Minibinder variants against an HTH iclR-type domain-containing protein

The target is an HTH iclR-type domain-containing protein: MGRSSLLHRPGTQTPGAEMSARKAGRHGADLAIDNRQLVWTALRKGHDDGRDWLTLDAIVAETGVMRKTATDYLRALVAGGYAEEQEHEKGTIGAFRMTRDGGVHAPRIRKDGSPVTQGAATLNLWRSMRGLRKFSVIDLVAHSNTPAVEVSEATAQTYCSMLLATGYLRVVQKAAPVYGRKAIYRLIRDDGPKPPMIQRVKQVFDPNTGKVYRKEGM

The starting minibinder: MTPEERIEHILNVLESYLKTNDEFDIDDYVEFRLDAYFPDFSPEDRAELDRRMRALHDEYQRRRAAQ

Predicted structure:
């Protein structure tokens, strides 16, 4: 049981077999998330089943993920302390096992093992907003920090400020620091589970004219 | 913390917010809490915590409807 959707069969995998019609609509972000999740789920299942080491061949067979993609993620998990690679000859790939269960969702980590915090923190903040519906920045920090993801007050405040400025939030109580009163926001626009993302764009400011120039179409 | 202590802590936190926040989306809240705070729970433990959080929410909804 418990399965169903995440880890069915070795043949259930990346969209390779059905990519021709949807290639443009389903870019690497969807593919990368699915692949990492498939690998992580296989690793967790092996751990839960009491199996010690899983070879790369076994993981590929179960998930259908390309060997390089699986290896890259597995080694990122090793660097991040979520997994261990068995002692092996230089130039070869060892077997893997989970050493830290980060939960049902695949950890988002860089190749060096460091956490991918911007997207993860934003997702946690957004999920907190969708559940709480009305909140202060302190509420968001308290609910968005998880064992796998650190969210600072500065990050939460910045996200709130940007979502307020762009129409996702409304202030329902203004801050009054002198009286210890904190701002309370309400989520008023919720277009779905994917978090609105703050984007940084480059622009040129000319102090001689006071004008700002950006690439066309921004 | 033991599993029971973790559960009790989360329920206490939820209750404190329910006392002053009548706009909770309990479905989104429960989904996030279970996924992010209790990824190590068995299906049975997840179901029990899910039930307890929703029961607490329902209680506060009833209290508001009676006012």
């Amino acid at each position: 049981m418990g399965r169903s959707s995440l880890l069915h069969r070795p043949g259930t995998q990346t969209p390779g077999a059905e990519m021709s019609a949807r290639k443009a609509g389903r870019h690497g972000a969807d593919l990368a998330i699915d692949n990492r999740q498939l690998v992580w789920t296989a690793l967790r299942k092996g751990h839960d089943d009491g199996r010690d080491w899983l070879t790369l061949d076994a993981i590929v067979a179960e998930t259908g993920v390309m060997r390089k993609t699986a290896t890259d993620y597995l080694r990122a998990l090793v660097a991040g302390g979520y997994a261990e690679e068995q002692e092996h000859e230089k130039g070869t790939i060892g077997a893997f096992r989970m050493t830290r269960d980060g939960g049902v969702h695949a950890p988002r980590i860089r190749k060096d093992g460091s956490p991918v915090t911007q997207g993860a923190a934003t997702l946690n903040l957004w999920r907190s907003m969708r559940g709480l519906r009305k909140f202060s920045v302190i509420d968001l920090v308290a609910h968005s920090n998880t064992p796998a993801v650190e969210v600072s007050e500065a990050t939460a405040q910045t996200y709130c400020s940007m979502l307020l400025a762009t129409g996702y939030l409304r202030v329902v109580q203004k801050a009054a620091p002198v009286y210890g009163r904190k701002a309370i926001y309400r989520l008023i626009r919720d277009d779905g589970p994917k978090p609105p993302m703050i984007q940084r764009v480059k622009q040129v400011f000319d102090p001689n004219t006071g004008k700002v120039y950006r690439k066309e179409g921004m | 913390m033991t599993p029971e202590e973790r559960i009790e802590h989360i329920l206490n936190v939820l209750e404190s917010y329910l006392k002053t926040n009548d706009e909770f989306d309990i479905d989104d809240y429960v989904e996030f809490r279970l996924d992010a705070y209790f990824p190590d729970f068995s299906p049975e433990d997840r179901a029990e915590l899910d039930r307890r959080m929703r029961a607490l929410h329902d209680e506060y909804q009833r209290r508001r409807a009676a006012q």

Every structure and binding effect described here is predicted by computation, not measured.

The F32T/P39W variant is predicted to engage the target far less strongly than the starting design does. Binder F32, on helix 2, lies against target N124, R127 and S128, while P39, in the following loop, only grazes target G102, G103 and V104. The variant cannot be placed reliably on the target, so its new contacts are unknown. Threonine probably covers much less of the target helix than a phenyl ring does, but tryptophan could also disturb the loop, and the two effects cannot be separated. The starting design remains the current lead.

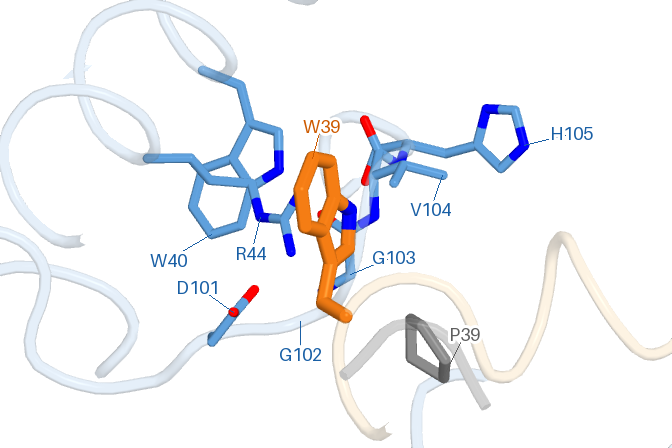
P39W is overlaid on the earlier design's pose near target G102, G103, V104 and H105, with the old side chain in gray, the new one in orange and target residues in blue. Here and below, any dashes link polar atoms that lie close in one sampled model; a bond that most other predictions lack is treated as absent in the text.

Once D25L is introduced, the modelled interaction with the target weakens. Binder D25 sits in the loop before helix 2, where it makes a backbone-to-backbone hydrogen bond with target G131 and a salt bridge with target R133. No dependable geometry emerges for the variant. Leucine removes both the charge and the hydrogen-bonding ability of the side chain, and this result alone does not say which matters. The edit is dropped.

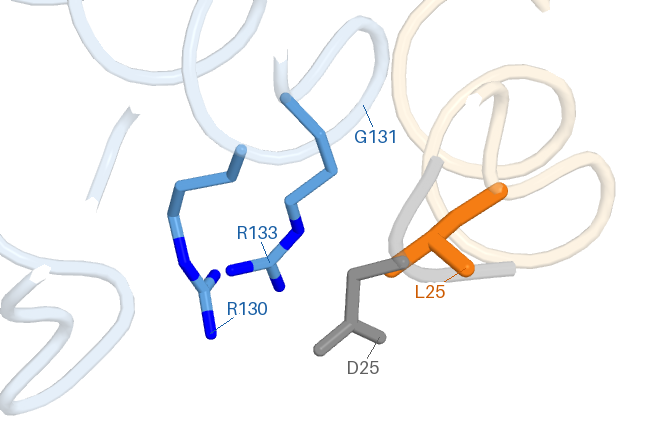
Binder edit D25L is shown with target R130, G131 and R133.

The outcome of R33N/Y37S is a predicted loss of engagement. On binder helix 2, R33 rests against target H143 and hydrogen bonds to it, and Y37 touches target T146. Both replacements are shorter and may fail to reach these partners, although the modelled complex is too uncertain to show this. Neither edit can be blamed individually, and neither is kept.

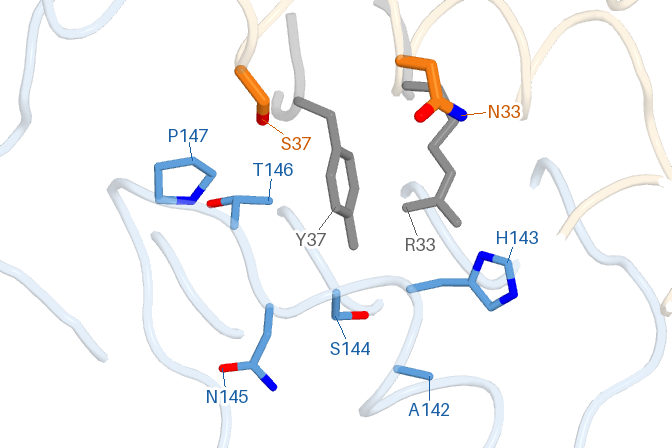
R33N/Y37S is laid onto the earlier design's pose beside target H143, T146 and P147.

Carrying F32S/R33E, the design is expected to bind far more weakly than the current lead. Serine removes the binder ring that covers target N124, R127 and S128, and glutamate reverses the charge of a side chain that bonds to target H143. The variant has no well-defined placement. A large loss again accompanies the removal of F32, though again with another edit alongside it. The current lead stands.

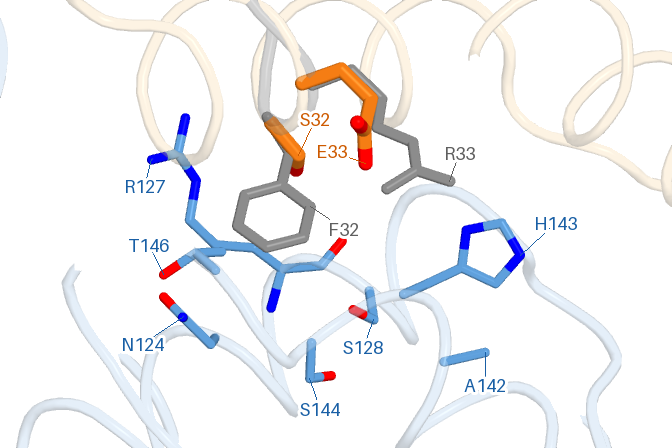
F32S/R33E is superimposed on the earlier design's pose with target N124, R127, S128 and H143.

The binder is next modified through D25N, and its predicted affinity rises. Binder N25 keeps the backbone hydrogen bond to target G131 and still lies against target R133, but the salt bridge is gone. Elsewhere, binder F32 gains contact with target T146, and binder D35 loses contact with target H105. The charge at position 25 therefore appears dispensable. Read together with D25L, this suggests a preference for a small polar side chain, a kind that often stabilizes the backbone just ahead of a helix. The D25N variant becomes the current lead.

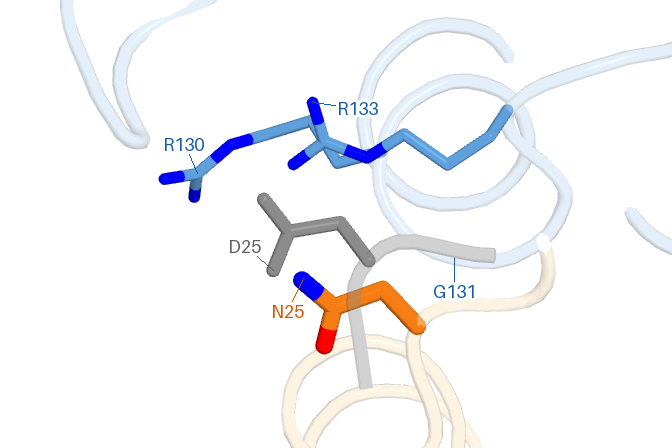
Binder edit D25N appears beside target R130, G131 and R133.

The F32H variant is computed to engage the target much less strongly than the current lead. Binder F32 now contacts target N124, R127, S128 and T146, whereas the histidine variant yields no trustworthy arrangement. This single edit isolates position 32 and shows how sensitive it is. Histidine is aromatic but smaller and more polar, so the site seems to need the hydrophobic face of phenylalanine as well as a flat ring. F32 stays.

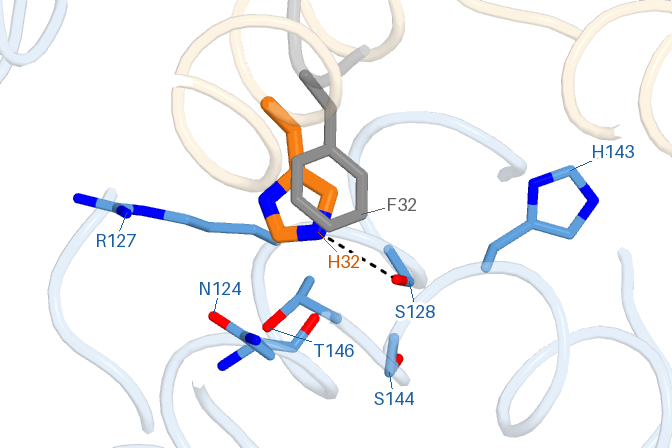
Binder edit F32H is drawn among target N124, R127, S128, H143, S144 and T146.

With N21D/F32E introduced, the predicted interaction weakens sharply. Binder N21, in the loop after helix 1, hydrogen bonds to the backbone of target L132 and K134, and aspartate lacks the amide that lets asparagine donate such bonds. Glutamate puts a charge where the binder's phenyl ring meets the target helix. The new contacts cannot be assigned. Given F32H, the change at position 32 could account for the loss, which leaves the cost of N21D unknown. Both edits are discarded.

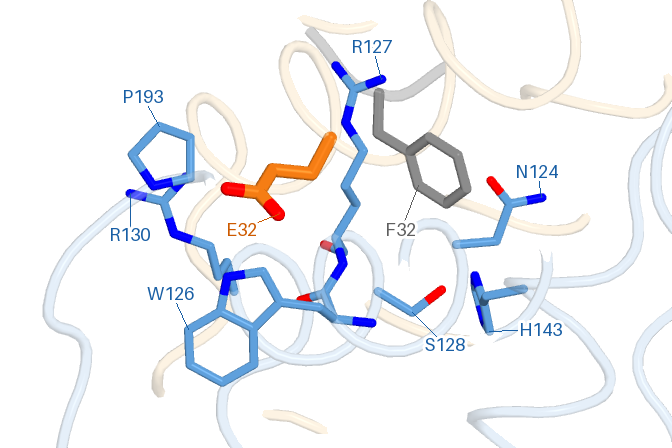
F32E is overlaid on the earlier design's pose near target N124, R127, S128 and H143.

The result of A36N is a large loss in computed engagement. Binder A36 lies one helical turn beyond F32 and touches target T146. Where the asparagine variant would sit is unclear, but a plausible reading is that the two proteins approach closely here, with room for a methyl group and too little for a larger, polar amide. Alanine is retained.

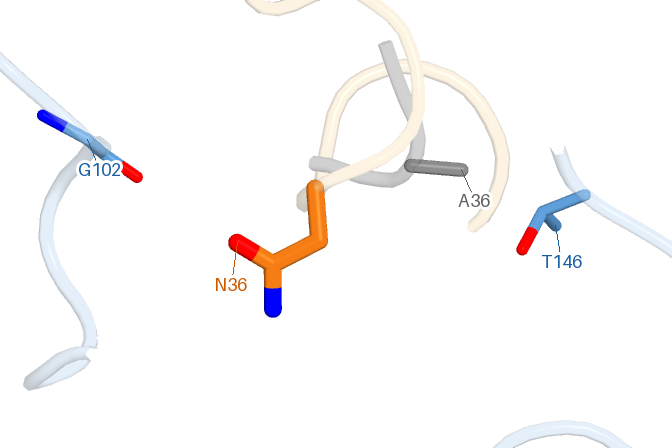
A36N is laid onto the earlier design's pose with target G102 and T146.

Carrying E31I, the design is predicted to be a weaker binder than the current lead. Binder E31, on helix 2, only brushes target R127, and I31 makes no lasting contact with the target. Binder D35 regains contact with target H105, while binder F32 loses target S128. The cost may come from this change in how F32 is seated, or from removing a negative charge near an arginine, but the direct contacts explain little. The edit is not kept.

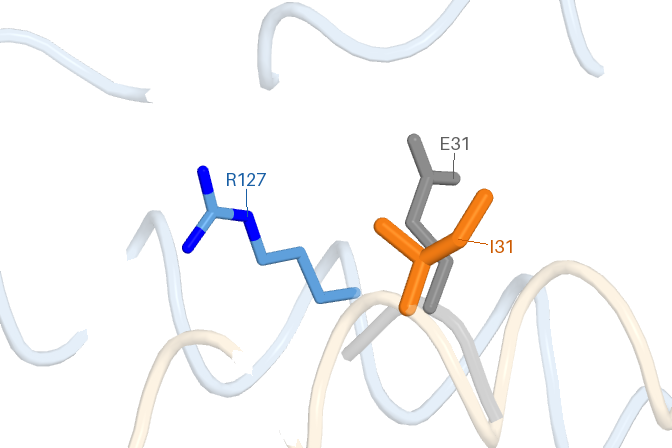
Binder edit E31I is shown with target R127.

When the binder is modified through F32N/D35L, its modelled affinity falls steeply. The pair replaces the phenyl ring with a small amide and removes the salt bridge from binder D35 to target R127. Both original side chains lie against that arginine, so it presumably loses two partners at once, although the variant's placement is unresolved. The share due to D35L cannot be isolated, and the current lead is unchanged.

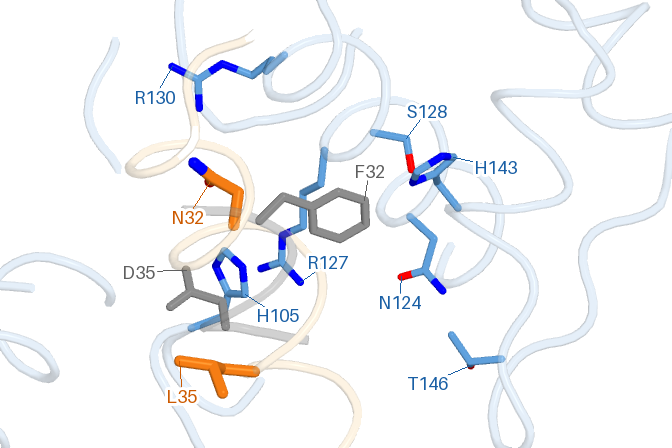
Binder edits F32N/D35L appear with target H105, N124, R127, S128 and T146.

The Y17W variant is expected to engage the target less strongly than the current lead does. On binder helix 1, Y17 contacts target L132, D139 and H143 and hydrogen bonds to the backbone of target K134. Tryptophan keeps those packing partners but loses the hydrogen bond. Binder E23 also stops resting against target R186, while binder D35 gains a hydrogen bond to target H105. The tyrosine hydroxyl seems more useful here than extra ring area, and Y17 stays.

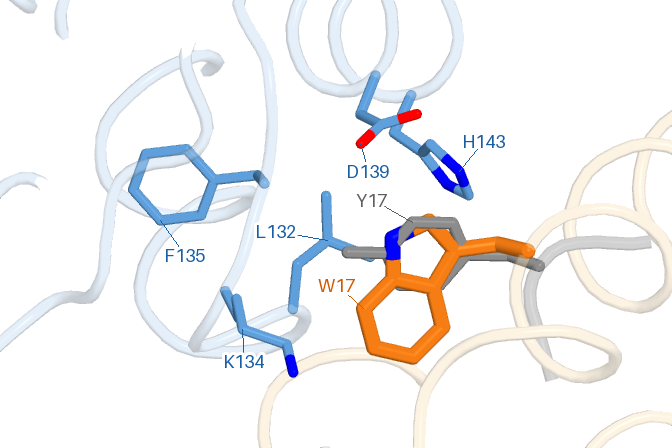
Binder edit Y17W is drawn with target L132, K134, F135, D139 and H143.

Once Y37H is introduced, the computed interaction strengthens. In the current lead, binder Y37, at the end of helix 2, lies against target P147. Histidine instead touches target T146 and hydrogen bonds to the backbone of target H143, and binder F32 gains contact with H143 as well. The smaller ring probably places a hydrogen-bonding nitrogen at a distance that suits this stretch of backbone. The current lead now carries D25N/Y37H.

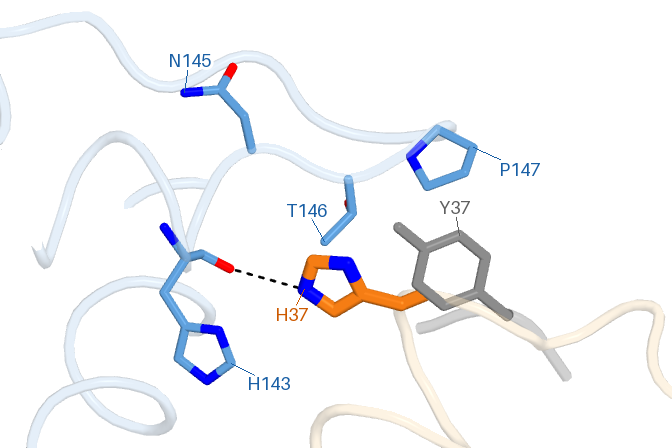
Binder edit Y37H is shown beside target H143, N145, T146 and P147.

The outcome of E23L for predicted engagement is a loss. Binder E23 reaches from the loop to form salt bridges with target K134 and R186, whereas leucine only skims target L132 and R133. The binder shifts: its N21 loses the hydrogen bonds to the target backbone, and its N25 loses packing against target G131. In exchange, binder V13 meets target A142 and H143, and binder Y17 bonds to the backbone of target K134. These gains evidently fall short, which suggests that the glutamate helps hold the whole loop in register. E23 is retained.

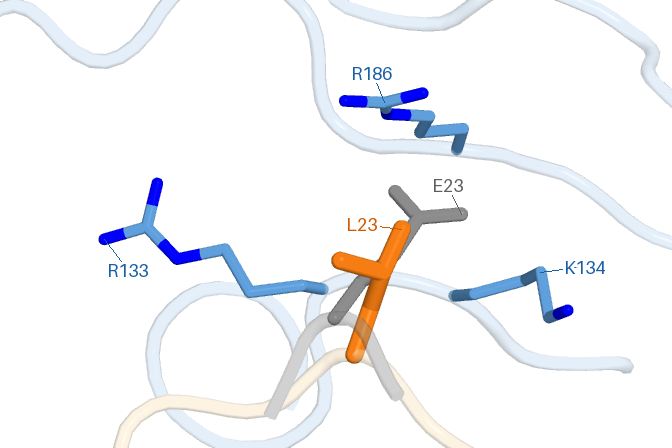
Binder edit E23L appears with target R133, K134 and R186.

With H37W, the design is modelled as a much weaker binder than the current lead. Tryptophan gives up the hydrogen bond to the backbone of target H143 and the contact with target T146, and lies against target P147 as tyrosine does. Binder F32 also loses target H143. New links form from binder Y17 and D22 to target K134 and from binder Y29 to target H143, without making up the difference. Both larger rings appear to fit this position less well than histidine, though the contacts do not fully explain the size of the drop. H37 stays.

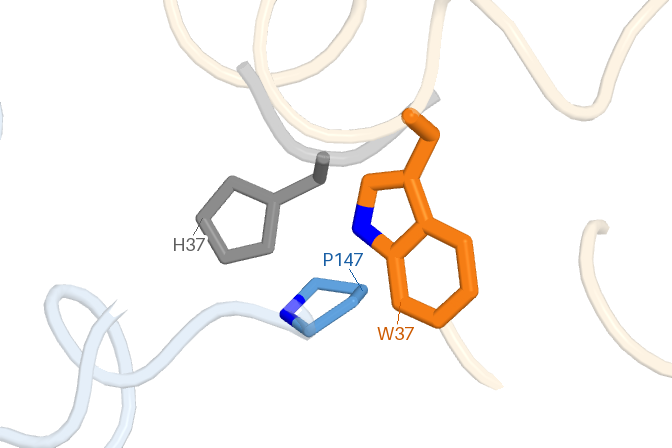
H37W is shown near target P147, with the old binder laid onto the new pose.

The binder is then modified through R33H, and its expected affinity falls. Binder R33 lies along target H143. Histidine hydrogen bonds to the backbone of that residue, but the binder as a whole sits differently on the target. The long, flexible arginine may reach H143 in a way that better suits the rest of the interface, so a new hydrogen bond need not be a net gain. The edit is dropped.

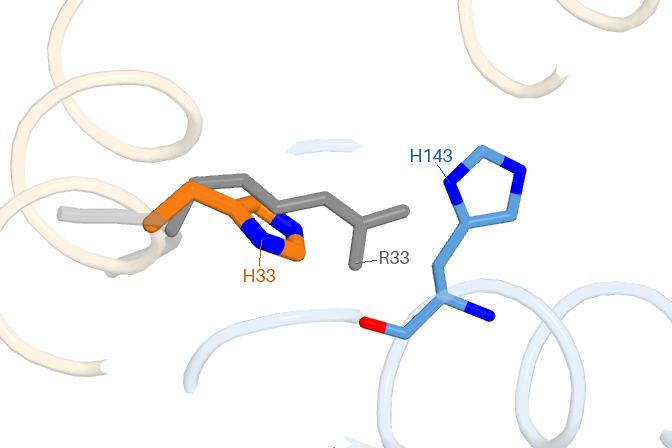
R33H is shown with target H143, with the old binder superimposed on the new pose.

The F24V/R46K variant is predicted to engage the target more strongly than the current lead. Binder F24, in the loop, rests against target L132, while valine makes only glancing contact with target G131 and L132. Binder position 46, on helix 3, has no persistent target contact as either arginine or lysine. Binder N25 also loses its packing against target G131, so the contacts do not explain the gain. An effect on the binder's own shape is possible, and neither edit can be credited alone. Both join the current lead.

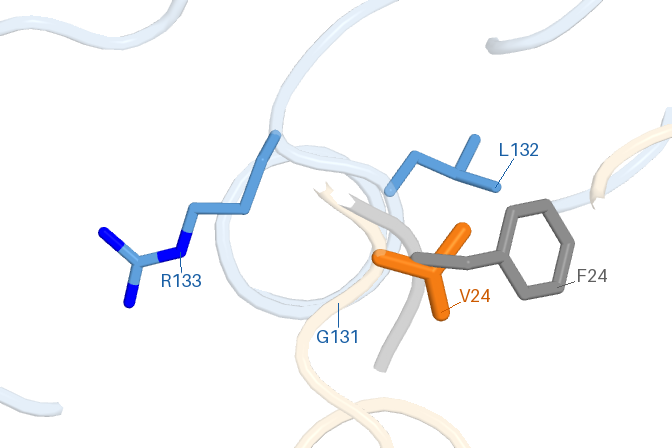
Binder edit F24V is drawn with target G131, L132 and R133.

Once F32Y is introduced, the predicted interaction weakens. Binder F32 is by now surrounded by target N124, R127, S128, H143 and S144. Tyrosine keeps all but S144 and adds a hydrogen bond to the backbone of target H143. However, binder R33 loses its packing against that histidine, and binder A36 loses target T146. Making room for the hydroxyl probably unsettles the neighbouring part of helix 2. This is milder than F32H, as might be expected when the benzene ring survives, but the edit is not kept.

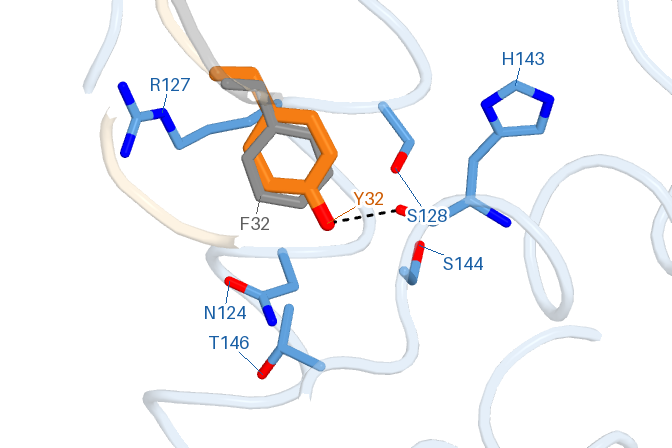
Binder edit F32Y appears among target N124, R127, S128, H143, S144 and T146.

The best design of the series carries F24V/D25N/Y37H/R46K. It ranks far above the starting design, and its interface is predicted with confidence.

Its sequence: MTPEERIEHILNVLESYLKTNDEVNIDDYVEFRLDAHFPDFSPEDKAELDRRMRALHDEYQRRRAAQ

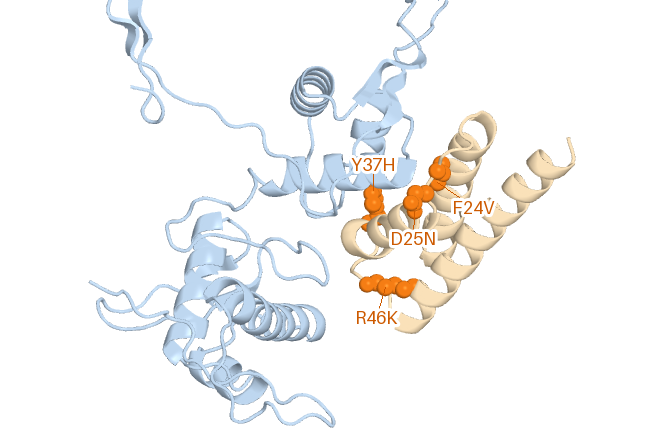
The whole final complex is shown with the target in pale blue, the binder in pale orange and the side chains that differ from the start as orange spheres.

Against this target, the predictions favor a binder whose helix 2 presents phenylalanine at position 32 to target N124, R127, S128, H143 and S144. Every variant with a smaller or charged residue there fares far worse, though only histidine is tested alone, and even tyrosine carries a cost. Further along, they favor alanine at 36 against target T146, arginine at 33 along target H143, and histidine at 37, which reaches the target backbone where tyrosine and tryptophan do not. Glutamate is preferred to isoleucine at binder position 31. Binder D28 and D35 pair with target R133 and R127 respectively, and binder Y29 covers target G131, L132 and H143, but no variant isolates their contributions.

On helix 1 and the following loop, the predictions favor tyrosine over tryptophan at 17, an acidic side chain at 23 for target K134 and R186, and a small, neutral, polar one at 25, where the backbone bonds to target G131. Binder N21 adds hydrogen bonds to the target backbone, and V24 and K46 are supported only as a pair. The changes to avoid are aliphatic replacements at binder positions 23, 25 and 31, added bulk at 36 and 37, and edits that gain a hydrogen bond at the expense of the fit around F32.